The target is methionine aminopeptidase from Saccharolobus solfataricus.

Target sequence: MTEDELNKLLLAGKIAAKARDEVSLDVKASAKVLDICEEVESIIIENKAFPSFPCNISINSEAAHYSPTINDEKRIPEGAVVKLDLGAHIDGFISDTAITISLDSRYQRLLDASKTALEAAITNFKAGLSIGEIGRVIEKVIRAQGYKPIRNLGGHLIRRYELHAGVFIPNVYERGLGVIQSDSVYAIEPFATDGGGEVVEGKSITIYSLKNPNIKGLSSRENELIDFIYTRFNYLPFSERWLKEFSTNVDELRNNIKNLVKKGALRGYPILIEIKKGVVSQFEHTVIVKGDSIIVSTKSL

Starting nanobody, numbered sequentially along its chain: QVQLVESGGGVVQPGRSLRLSCAASGFTFSYYDMGWYRQAPGKQRELVASISSSGGSTNYADSVKGRFTISRDNSKNTMYLQMNSLKPEDTAVYYCAAGRYYEWGPSYDYWGQGTQVTVSS

All structures and effects on binding described here are computed predictions, with no measurements behind them.

The first design carries the nanobody mutations S30N in CDR1 and P106L in CDR3, and is expected to leave affinity about unchanged. Position 30 hydrogen-bonds to target R151 through its backbone, which asparagine does as readily as serine. The proline only grazes target H164 and R267, and the leucine finds no lasting partner.

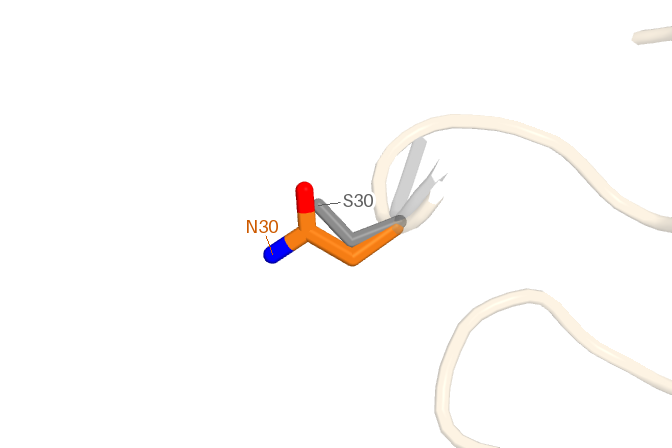
S30N, with the old side chain gray and the new one orange; target residues, blue in other close-ups, are too distant to appear. These views use one predicted model apiece and draw its polar contacts as dashes; the description keeps to bonds found in a majority of the models.

Pairing P106L with Y108F, also in CDR3, gives about the same predicted affinity as the starting nanobody. Neither new side chain holds a contact with the target, and the hydroxyl removed from position 108 has no steady partner there to lose.

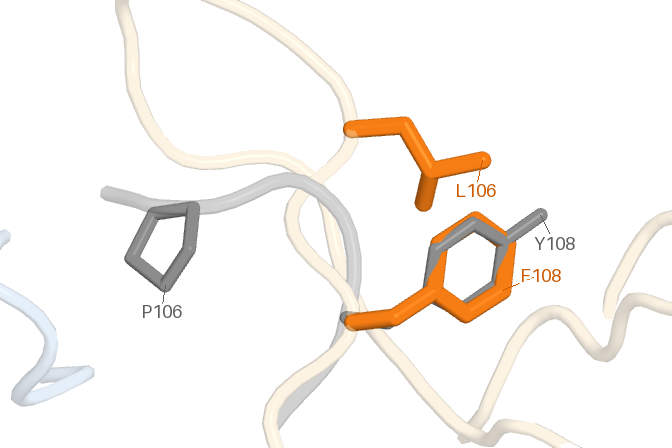
P106L and Y108F, with the old binder superimposed on the new pose and no target residue near enough to draw.

P106V alone is expected to reduce affinity. Valine, like leucine, makes no lasting contact. Elsewhere, binder R100 loses its hydrogen bond to the backbone of target R151, but that also happens in the first design, so the contacts do not explain the decline. A β-branched residue may suit this loop less well.

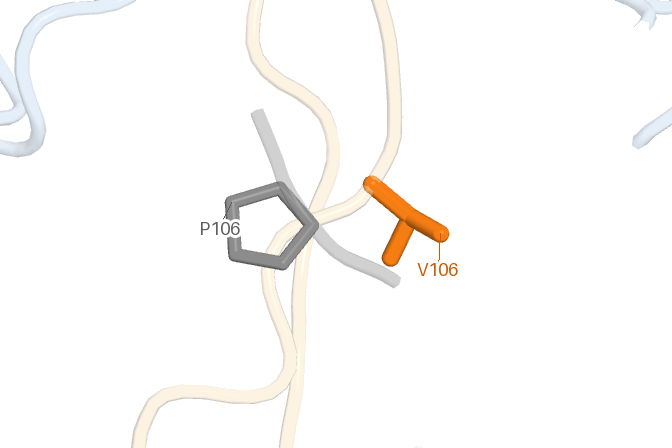
P106V, with the old binder superimposed on the new pose and no target residue near enough to draw.

Combining S52T in CDR2 with P106L is expected to reduce affinity. Threonine keeps the serine's hydrogen bond to target E198, but binder S57 no longer rests against target V200. Since P106L is tolerated in the earlier pairs, the added methyl group is the likelier cause, perhaps by displacing CDR2.

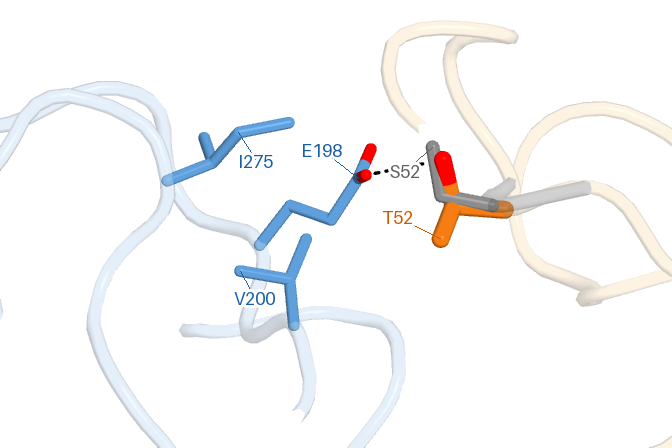
S52T with target E198, V200 and I275.

P106L together with its neighbor S107E is expected to enhance affinity. Where serine only brushes target R267, the longer, negatively charged glutamate forms a salt bridge, and the backbone of binder L106 hydrogen-bonds to the same arginine. Binder E103 also gains a backbone hydrogen bond with target G154. The charge pair is a plausible source of the gain, and both mutations are carried forward in the best design so far.

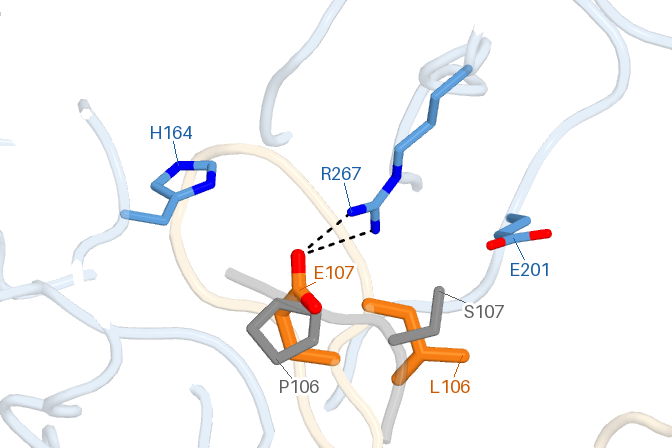
P106L and S107E with target H164, E201 and R267, the old binder superimposed on the new pose.

The reversion E107S, made along with Y110H in CDR3, is expected to reduce affinity. The salt bridge to target R267 disappears, as does the backbone hydrogen bond from binder L106. Position 110 has no stable contact as either residue, which points toward the missing glutamate.

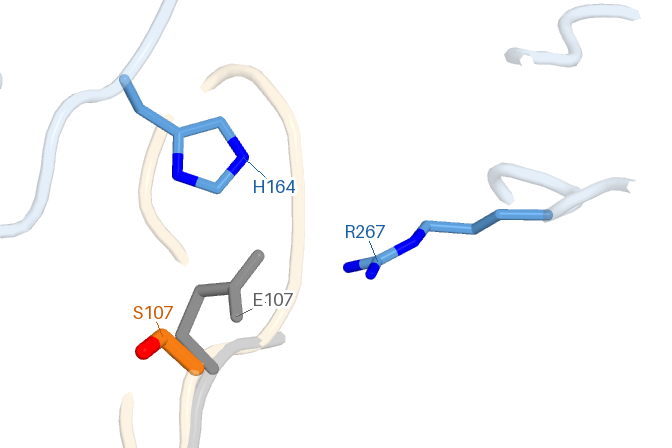
E107S with target H164 and R267.

With S50V in CDR2 as its partner, E107S is again expected to reduce affinity. Neither serine nor valine at position 50 engages the target, while binder S107 merely grazes target H164 and the links to target R267 are lost. The same decline with a different partner strengthens the case for glutamate.

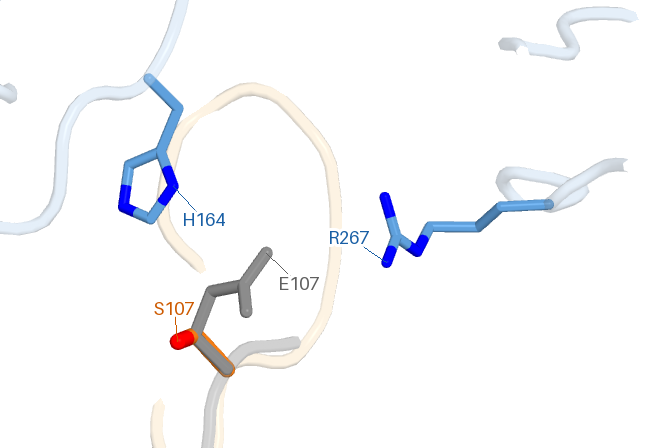
E107S in this pairing, with target H164 and R267.

The next design combines S53G in CDR2 with E103K and W104F in CDR3, and is expected to enhance affinity. Binder E103 sits among like charges, the target's D85, D96, E189 and E284. Lysine turns that repulsion into salt bridges and lies against target F53 and H156. Phenylalanine occupies much the same largely hydrophobic pocket as tryptophan, including target F53, L163, I207 and P237. Glycine gives up side-chain hydrogen bonds to target R151 and E198 but keeps the backbone bond to E198. Charge reversal is the most persuasive explanation, although it is not tested alone. All three mutations are kept.

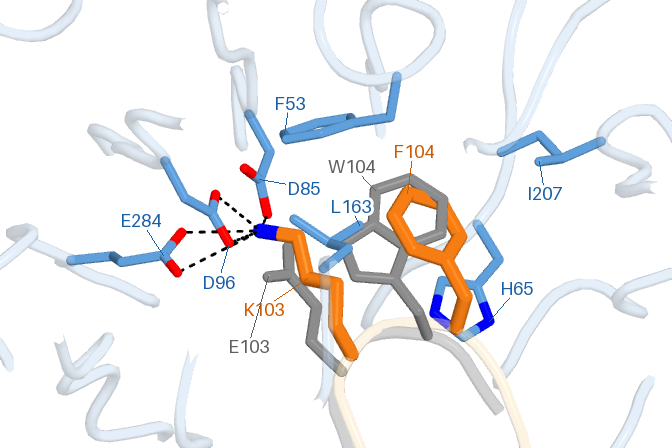
E103K and W104F with target F53, H65, D85, D96, L163, I207 and E284.

S57Y in CDR2 and Y102H in CDR3 are together expected to reduce affinity. Tyrosine at 57 stays against target V200 and adds a hydrogen bond to the backbone of target E201. Histidine at 102 remains against target H164 and F168 and hydrogen-bonds to H164, but gives up target G166 and V167. Binder K103 also loses its salt bridge to target E189. The losses may outweigh the gains, though neither mutation can be singled out.

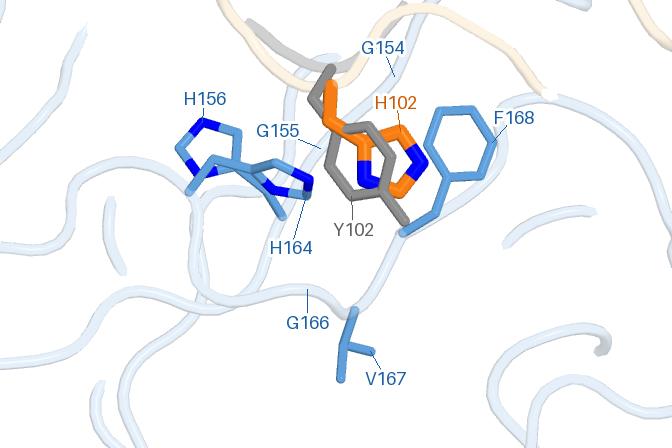
Y102H with target residues including H164, G166, V167 and F168.

On its own, E107T is expected to reduce affinity slightly. Threonine preserves the packing against target H164 but, being neutral, cannot form the salt bridge to target R267. This isolated change suggests a modest contribution from the charge pair.

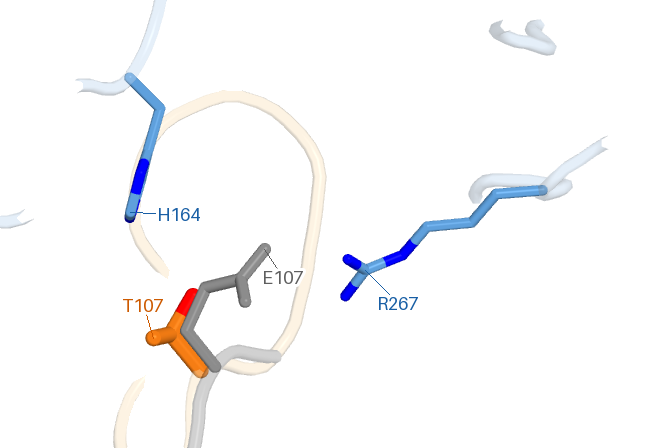
E107T with target H164 and R267.

S50R combined with Y102H is expected to enhance affinity slightly. The long, positive arginine reaches target E201 and forms a salt bridge from a previously idle position. Histidine again trades contact with target G166 and V167 for a hydrogen bond to target H164. Because Y102H also appears in a design that fares worse, the arginine is the likelier contributor. Both mutations join the best design so far.

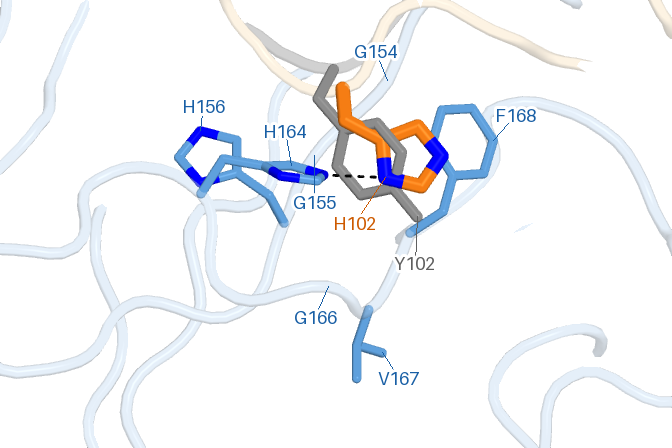
Y102H in this pairing, with target residues including H156, H164 and F168.

A design with S57D, E107Y and Y108W is expected to reduce affinity. Tyrosine at 107 leans on target H164 but forfeits the salt bridge to target R267, and the bridge between binder R50 and target E201 also goes. Aspartate at 57 still touches target V200, while tryptophan at 108 finds no steady partner. The lost charge pairs probably account for the decline.

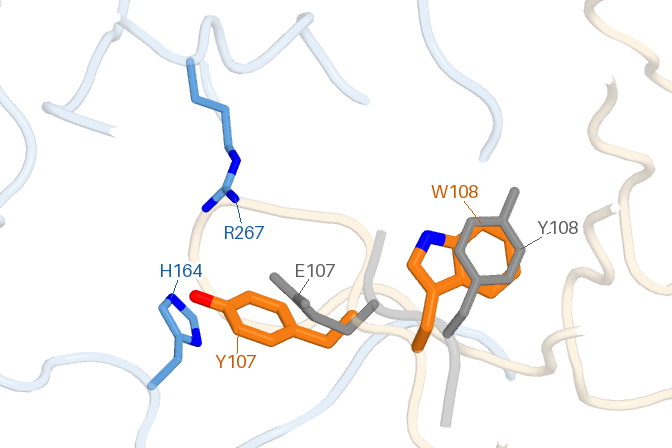
E107Y and Y108W with target H164 and R267.

The single CDR3 mutation Y101W is expected to reduce affinity greatly. Tyrosine fits among target N152, L153, V199, E201 and L272, and hydrogen-bonds to E201. Tryptophan touches the same residues without that bond. Binder K103 and L106 also lose their backbone hydrogen bonds to target H65 and R267, respectively, although new bonds form to the target backbone. The site appears to favor tyrosine's hydroxyl and size, with the larger ring perhaps shifting the loop.

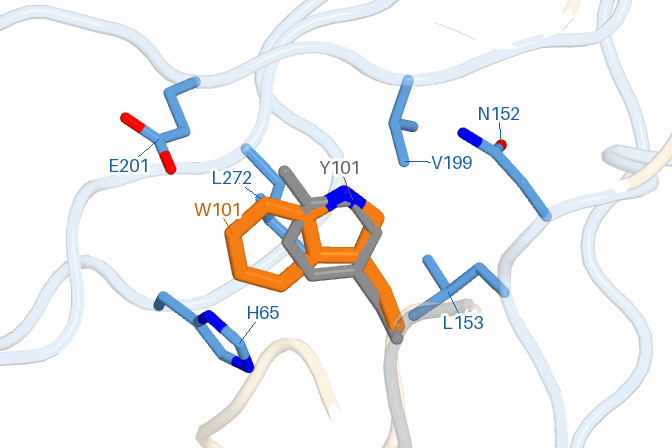
Y101W with target H65, N152, L153, V199, E201 and L272.

Together, F104M and G105D in CDR3 are expected to reduce affinity. Methionine keeps most of the pocket contacts but loses target F53. Aspartate gains a salt bridge to target R267 and a hydrogen bond to target H164, while binder L106 loses its backbone bond to that arginine. Added contacts thus need not improve a design. The loop may depend on glycine's conformational freedom, although the pair leaves this unproven.

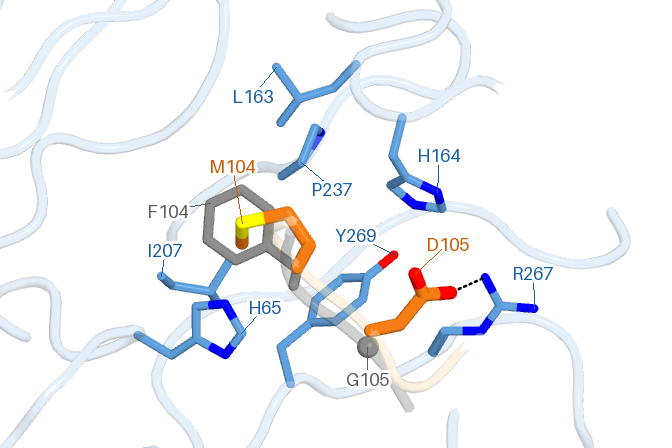
F104M and G105D with target H65, L163, H164, I207, P237, R267 and Y269.

S57Y with F104M is expected to leave affinity about unchanged, and neither is carried forward. Tyrosine extends the packing at position 57 from target V200 to I275. Methionine loses target F53, H65 and I207, but retains L163, P237 and Y269 and picks up H164. The mutations may each be tolerated, or their effects may cancel.

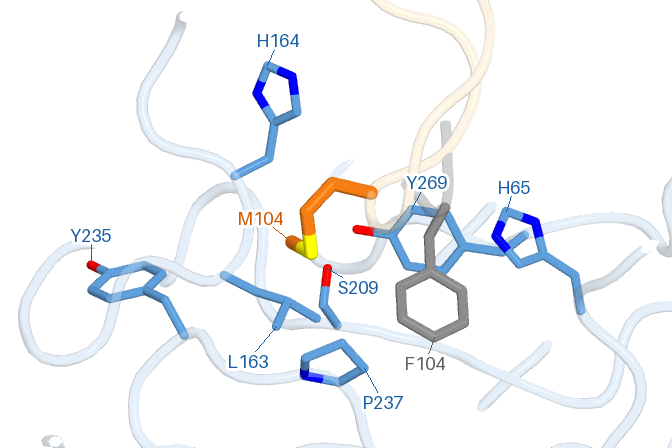
F104M with target residues including L163, H164, P237 and Y269.

The best design overall carries S50R, S53G, Y102H, E103K, W104F, P106L and S107E, which together are expected to enhance affinity greatly over the starting nanobody.

Final sequence: QVQLVESGGGVVQPGRSLRLSCAASGFTFSYYDMGWYRQAPGKQRELVARISGSGGSTNYADSVKGRFTISRDNSKNTMYLQMNSLKPEDTAVYYCAAGRYHKFGLEYDYWGQGTQVTVSS

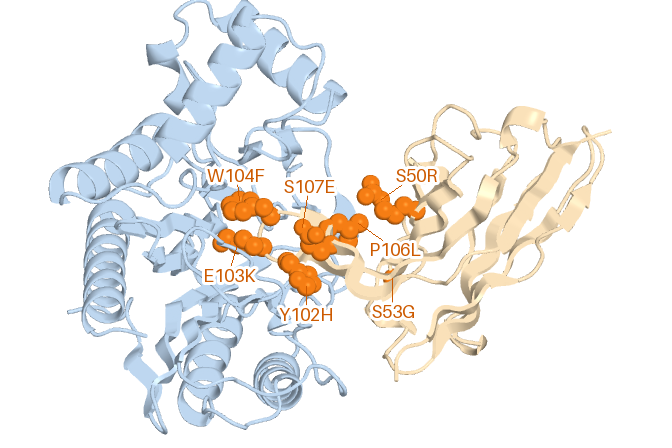
The final complex, with the target pale blue, the binder pale orange and the side chains that differ from the start as orange spheres.

Against this target, the predictions favor an interface carried by CDR3, with charges complementary to their surroundings. They favor lysine at binder position 103 for the acidic cluster of target D85, D96 and E284, glutamate at 107 for target R267 and, more tentatively, arginine at 50 for target E201. Tyrosine at 101 supplies both packing and a hydrogen bond. Position 104 suits a hydrophobic side chain such as phenylalanine, and 102 accommodates histidine or tyrosine against target H164 and F168. Around this core, binder R100 and Y32 engage target E174, and small CDR2 residues at 52 to 54 hydrogen-bond to target E198.

The predictions argue most strongly against tryptophan at 101, and also against valine at 106 and removing the negative charge at 107. On the less certain evidence of combined mutations, they disfavor glutamate at 103, threonine at 52 and aspartate in place of glycine at 105.